Nanobody substitutions on a helical face of Pal

The nanobody covers a mostly helical surface of the peptidoglycan-associated lipoprotein Pal from Nitrospirota, where hydrophobic side chains lie beside an aspartate. All structures and binding outcomes here are computed predictions, with no assay behind them.

Target sequence: MPIRDVFFDYDQFVIRSDAVPVLTQNATLLLNHYSDRSIVIEGHCDERGTQAYNLVLGKRRAQAVKEYLQDLGVPAERMEIVSYGKERPFCTEHSLQCWQQNRRAHFVLK

Starting nanobody: QVQLQESGGGLVQAGGSLRLSCAASGSVSNERMAGWYRQAPGKQREFVAISVKSRIYYAGSVKGRFTISRDNAKNTVYLQMNSLEPEDTAVYYCNVLVGTVFYWGQGTQVTVSA

Folding the sequences together gives this model.
């Protein structure tokens, strides 16, 4: 069972309501199935704005996700955060759909 | 170690209201989350409402119509369902996270007639 990505609205780092069941399932997997593993939470942004701005926004997105999972009992020491800003796009087209795909927190199981 | 008992389901006409209760017994001192899910016939179980610490989240389809709340003295979680629609027909399950373990109730049927 993979740990699933969650997505953000433009220029936001607020956990969306559609991310809630995904993050709750991710917490279930981390607490029970992967109980001895750690993760990296990668913050990502779409292309709009400066590199420096998006590095901060990506960090805020990853931090918000980490805080939610901590509230569900995932220990902080099991979660690293990193921001890639807009430097690691999942989609490179200049479209609303592609920009939505880039606004995410991505999980890497260590 | 934790047992959950849902109640309050039943048959109601569209536009009506129901209040579901989920009473918890056992060791609940480290409860981190309480929530409600539902499963309609032939569909996957879906998120309805979740309370995590002081934050409350609702599925878009029920936002503004349903309210989750808690009575800590009774260890009971509620789901107030207003303006019910036939699409709300489902078995409703409560769910709590205590420590690192998720517990589920057995479910209560809600049927909304047109």

Numbering runs sequentially along each chain, without an antibody scheme. Substitutions are always in the nanobody, and target residues are marked as Pal's. Each mutant is made from and compared with the baseline, the best design so far.

1. V52K+Y57R changes two CDR2 residues: V52 packs against Pal's Y68, D71 and L72, and Y57 against Pal's V20 and Y68. Predicted binding is much weaker. No reliable pose emerges, plausibly because two charges land on a largely nonpolar patch.

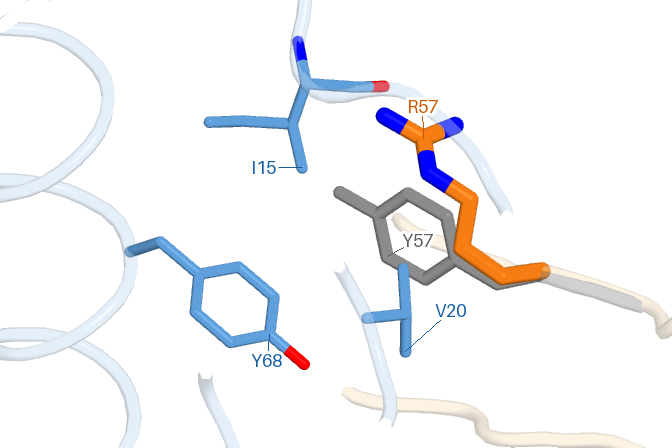
Y57R laid onto the baseline pose near Pal's I15, V20 and Y68, with the old side chain gray, the new orange and target residues blue. These views use one predicted model apiece and draw its polar contacts as dashes; the description keeps to bonds found in a majority of the models.

2. Y58V+L97F replaces a CDR2 tyrosine grazing Pal's S17 and a CDR3 leucine resting on Pal's L72. Predicted binding is about unchanged, so the baseline stays. F97 also reaches Pal's L31 and T100 hydrogen-bonds to Pal's N32, but M33 leaves Pal's L72, perhaps cancelling the gains.

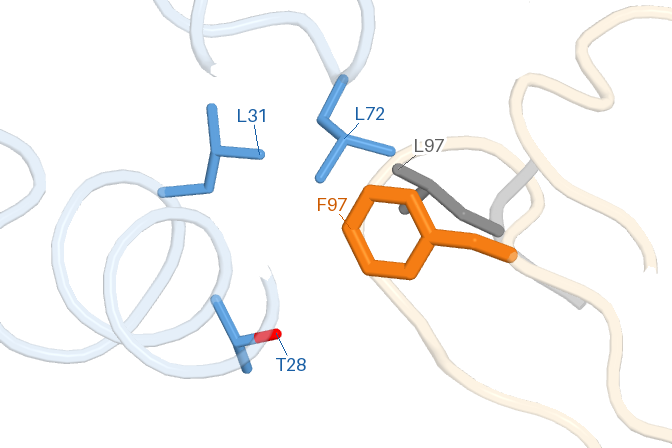
L97F with Pal's T28, L31 and L72.

3. R32Y+L97T alters CDR1's R32, which lies against Pal's L72 and G73, and L97, also on Pal's L72. The mutant is expected to be a far weaker binder. It has no dependable pose; disturbing two contacts with one leucine may be too much.

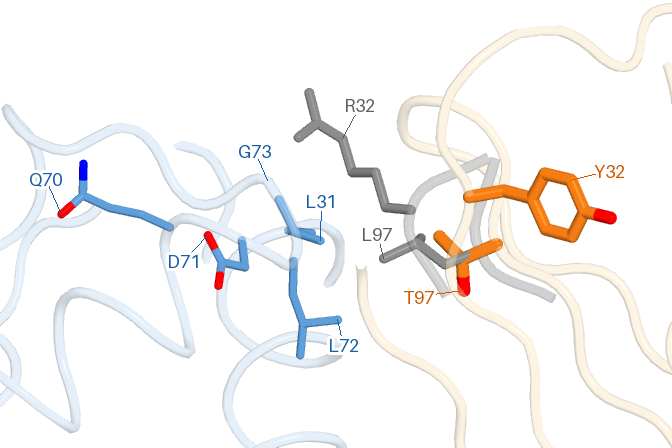
R32Y+L97T laid onto the baseline pose near Pal's L31 and Q70 to G73.

4. R32Y+M33Y puts tyrosines at two CDR1 positions that contact Pal's L72. This is expected to reduce affinity. Y33 touches Pal's T24 and L72 and R55 gains a salt bridge to Pal's E67, but Y32 only skims Pal's D71. The lost packing at 32 may outweigh the additions.

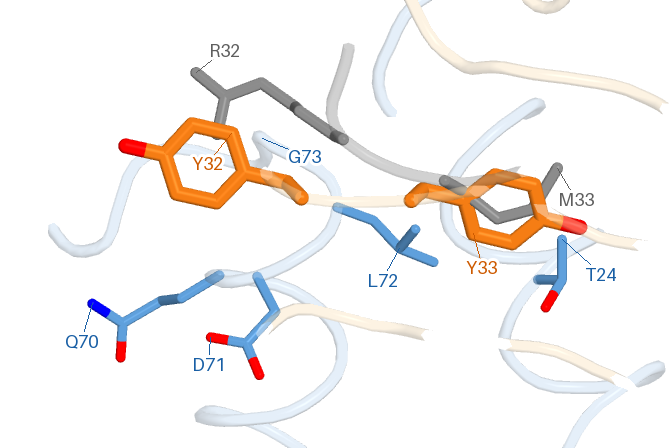
R32Y+M33Y with Pal's T24 and Q70 to G73.

5. R32K+T100N swaps the arginine on Pal's L72 and G73 and the CDR3 threonine on Pal's L31. The pair is predicted to destabilize the complex severely, leaving no credible pose. Lysine keeps the charge without the flat guanidinium group, and asparagine lacks threonine's methyl; either loss could matter.

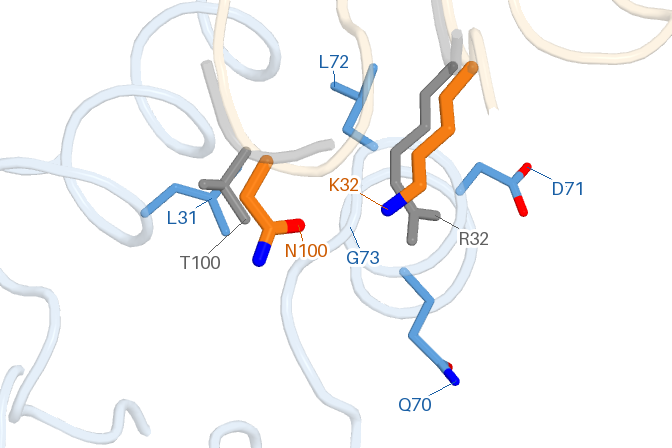
R32K+T100N laid onto the baseline pose near Pal's L31 and Q70 to G73.

6. L97S+F102W changes CDR3's contacts with Pal's L72 (L97) and Pal's T24 and T28 (F102). Predicted binding is far weaker, and the placement becomes uncertain. Serine offers little packing surface, while tryptophan may be too large against the helix.

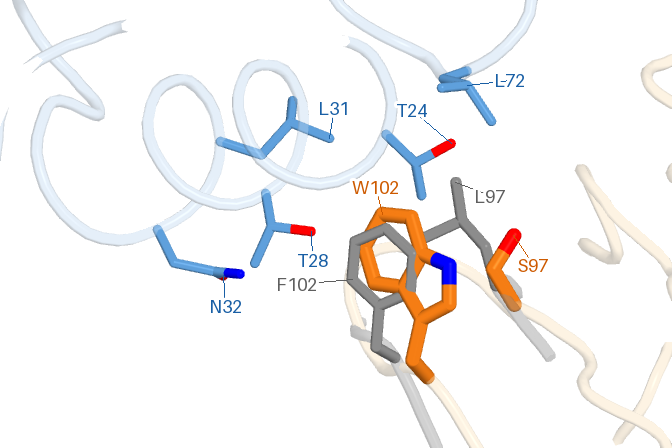
L97S+F102W laid onto the baseline pose near Pal's T24, T28, L31, N32 and L72.

7. S29L+N30S involves two CDR1 residues without steady target contact. The mutant is expected to be a weaker binder. Neither new residue engages, yet R32 leaves Pal's L72 and G73 and V52 leaves Pal's Y68, while polar links form to Pal's E67 and N32. A shift in loop shape may be responsible.

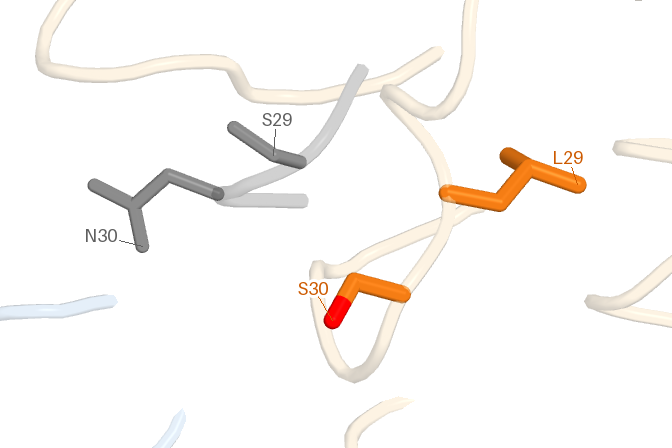
S29L+N30S, with the old binder laid onto the new pose and no target residue near enough to draw.

8. V52F+F102W enlarges the valine on Pal's Y68, D71 and L72 and the phenylalanine on Pal's T24 and T28. It is expected to reduce affinity sharply. No convincing pose remains, which suggests crowding at one or both sites.

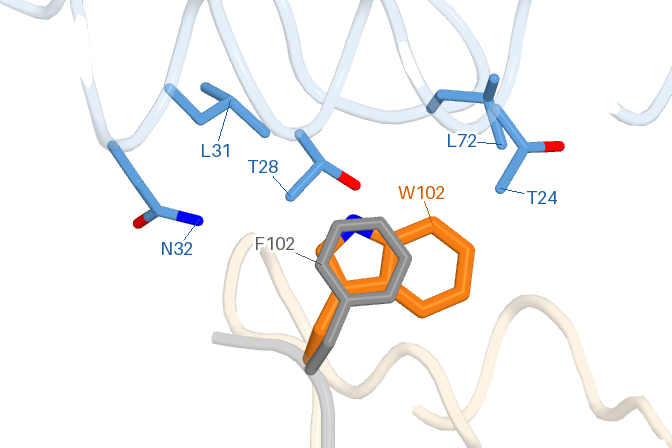
F102W laid onto the baseline pose near Pal's T24, T28, L31, N32 and L72.

9. R32Y+R55K replaces the arginine on Pal's L72 and G73 and the CDR2 arginine salt-bridged to Pal's D71. Predicted binding holds about level, and the baseline is retained. Y32 preserves the packing, K55 hardly reaches the aspartate, and V52 loses Pal's Y68. Tyrosine can apparently stand in at 32, depending on its neighbors.

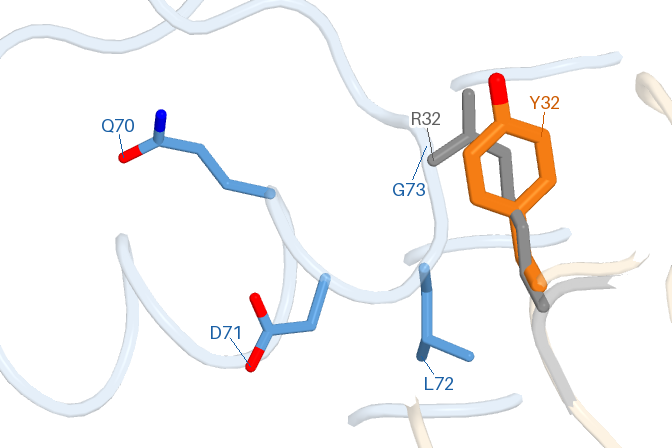
R32Y with Pal's Q70 to G73.

10. I50L+Y57L changes CDR2's I50, which brushes Pal's V20 and T24, and Y57, on Pal's V20 and Y68. Predicted binding is weaker. Both leucines settle on Pal's Y68, V52 loses it, and framework F47 picks up Pal's S17. Reduced coverage of Pal's V20 may be the cost.

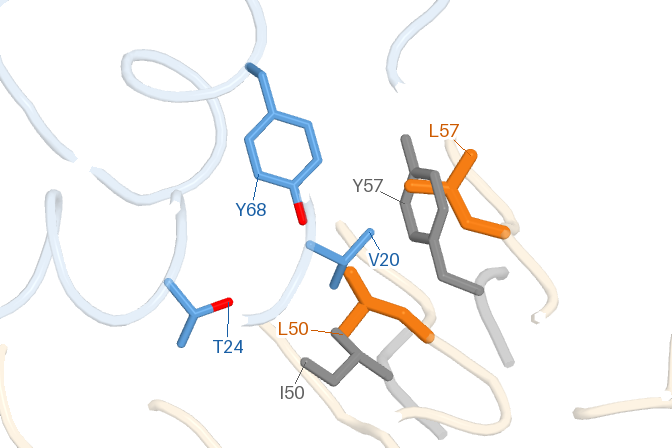
I50L+Y57L with Pal's V20, T24 and Y68.

11. V52Y+R55Y substitutes the valine on Pal's Y68, D71 and L72 and the arginine paired with Pal's D71. The mutant is expected to be a much weaker binder, with no settled pose. Every larger residue tried at 52 accompanies this result, suggesting limited room, though none is tested alone.

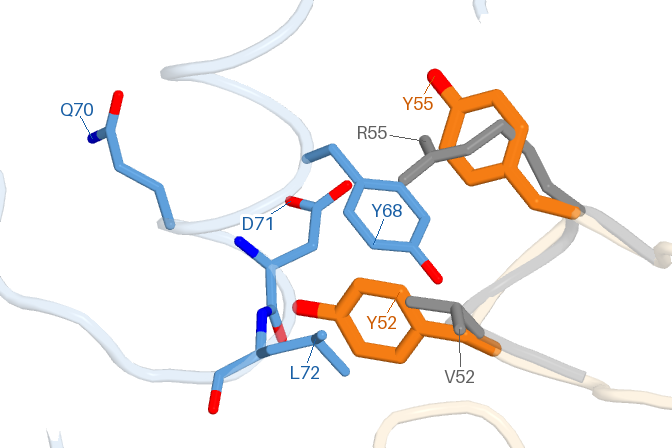
V52Y+R55Y laid onto the baseline pose near Pal's Y68, Q70, D71 and L72.

12. R32N+M33Q places amides at the two CDR1 contacts with Pal's L72. This is predicted to destabilize the complex greatly. The pose is unresolved, probably because these polar side chains cover the leucine poorly.

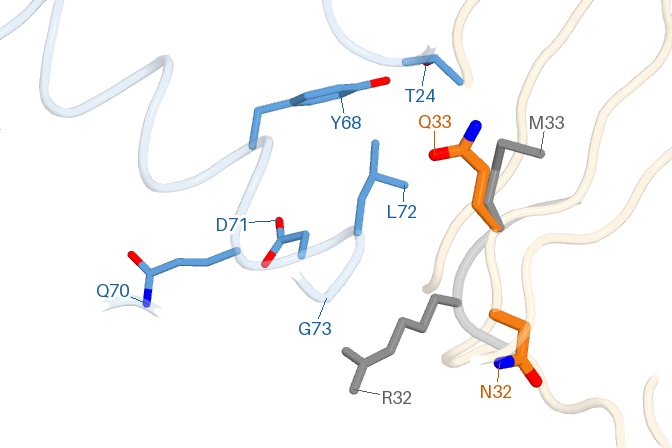
R32N+M33Q laid onto the baseline pose near Pal's T24, Y68 and Q70 to G73.

13. E31I+L97N changes a CDR1 glutamate with no steady contact and the leucine on Pal's L72. It is expected to enhance affinity and becomes the baseline. I31 makes no lasting contact, N97 only grazes Pal's L72, and F102 loses Pal's T24. The contacts do not explain the gain.

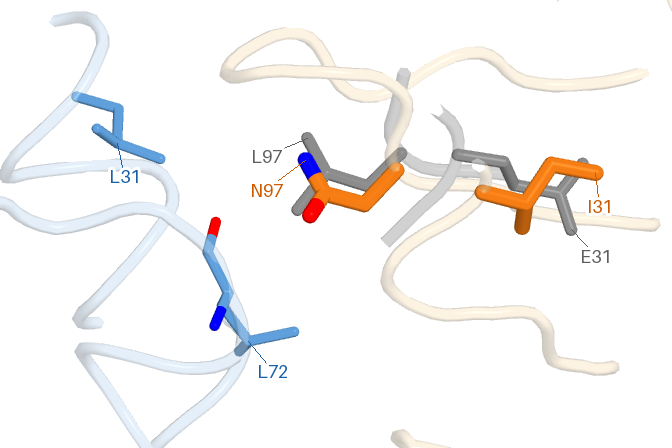
E31I+L97N with Pal's L31 and L72.

14. I56L+Y57I alters a noncontacting CDR2 isoleucine and the tyrosine on Pal's V20 and Y68. Predicted binding is stronger, and both substitutions carry forward. I57 lies against Pal's S17 and V20, F47 reaches Pal's S17, R55 meets Pal's Y68, and F102 regains Pal's T24. L56 stays clear, so the gain may reflect closer seating around 57.

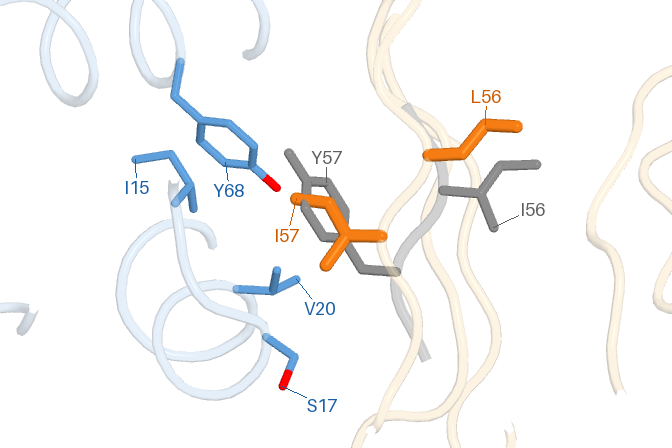
I56L+Y57I with Pal's I15, S17, V20 and Y68.

15. I57Y+N97L restores two starting residues, replacing the isoleucine on Pal's S17 and V20 and the asparagine skimming Pal's L72. Predicted binding is much weaker. The original contacts return and Y58 forms a backbone hydrogen bond to Pal's S17, but F47 loses that serine and R55 loses Pal's Y68. E31I and I56L thus seem insufficient for the earlier gains.

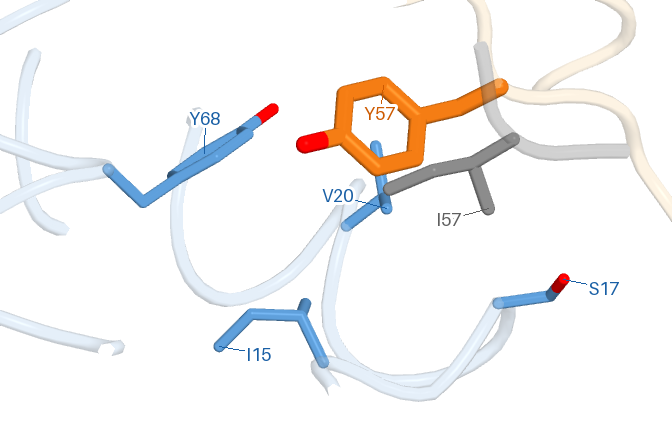
I57Y with Pal's I15, S17, V20 and Y68.

16. R32W+K53T exchanges the arginine on Pal's L72 and G73 and the CDR2 lysine contacting Pal's D71. The mutant is expected to be a far weaker binder. No trustworthy pose is found; removing two positive charges near the aspartate is a plausible cause.

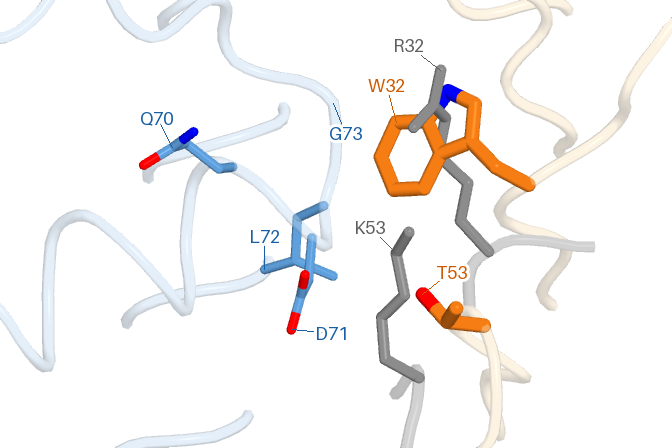
R32W+K53T laid onto the baseline pose near Pal's Q70 to G73.

17. N30S+I57W changes a noncontacting asparagine and the isoleucine on Pal's S17 and V20. The pair is predicted to stabilize the complex and joins the baseline. W57 spans Pal's S17, V20 and Y68 and hydrogen-bonds to Pal's I15 backbone, while R32 bonds to Pal's D71 backbone. F47 loses Pal's V20 and R55 loses Pal's Y68. The indole's breadth and NH donor likely help, although S30, still out of contact, could contribute.

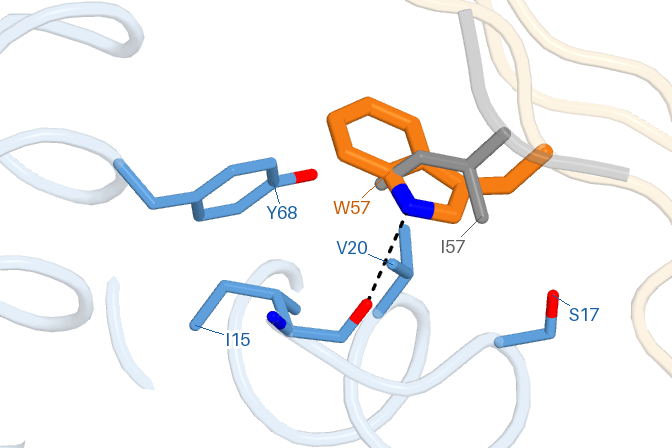
I57W with Pal's I15, S17, V20 and Y68.

18. R32G+R55K removes R32's hold on Pal's D71 backbone, L72 and G73, and changes the arginine salt-bridged to Pal's D71. This is expected to reduce affinity greatly. Neither replacement keeps steady contact, and F102 loses Pal's T24, though N97 bonds to Pal's L72 backbone. Since R55K is tolerated in mutant 9, glycine is the likelier cause.

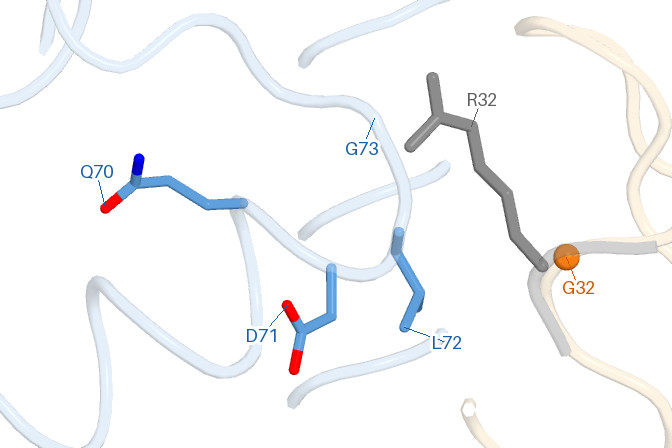
R32G with Pal's Q70 to G73.

19. R32K+W57Y replaces the residues bonded to Pal's backbone at D71 and I15, respectively. Predicted binding is far weaker. Both hydrogen bonds vanish, K32 makes only glancing contacts, and Y57 covers just Pal's V20 and Y68. F47 regains Pal's V20, but F102 loses Pal's T24 and L72. Similar charge or aromaticity apparently cannot replace the geometry at one or both sites.

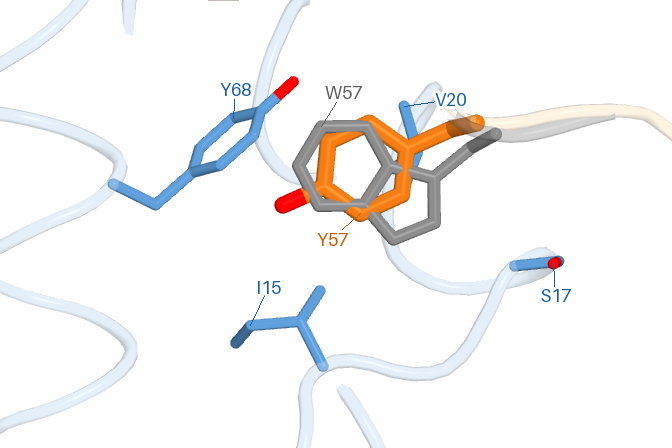
W57Y with Pal's I15, S17, V20 and Y68.

The best design is mutant 17, carrying N30S+E31I+I56L+Y57W+L97N relative to the start. Its predicted binding is much stronger than the starting nanobody's, and its interface is modelled with confidence.

Final nanobody: QVQLQESGGGLVQAGGSLRLSCAASGSVSSIRMAGWYRQAPGKQREFVAISVKSRLWYAGSVKGRFTISRDNAKNTVYLQMNSLEPEDTAVYYCNVNVGTVFYWGQGTQVTVSA

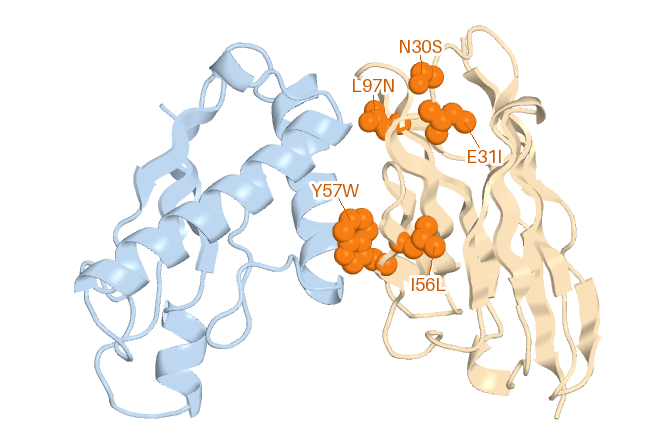
The final complex, with Pal pale blue, the nanobody pale orange and side chains differing from the start as orange spheres.

The predictions favor a binder that surrounds Pal's D71 and L72. That means arginine at 32 for packing and a backbone hydrogen bond, methionine at 33 on the leucine, a compact valine at 52, and positive K53 and R55 beside the aspartate. On Pal's I15, S17, V20 and Y68, they favor tryptophan at 57, flanked by F47 on Pal's P21 and I50 on Pal's V20. In CDR3, T100 covers Pal's L31 and F102 covers Pal's T24, T28 and L72. Asparagine accompanies a predicted gain at 97, for unclear reasons, whereas serine and threonine do not.

The predictions disfavor bulk or charge at 52, tryptophan at 102, arginine at 57, and lysine or small residues at 32. Because every mutant pairs two substitutions, these preferences remain inferences about individual positions.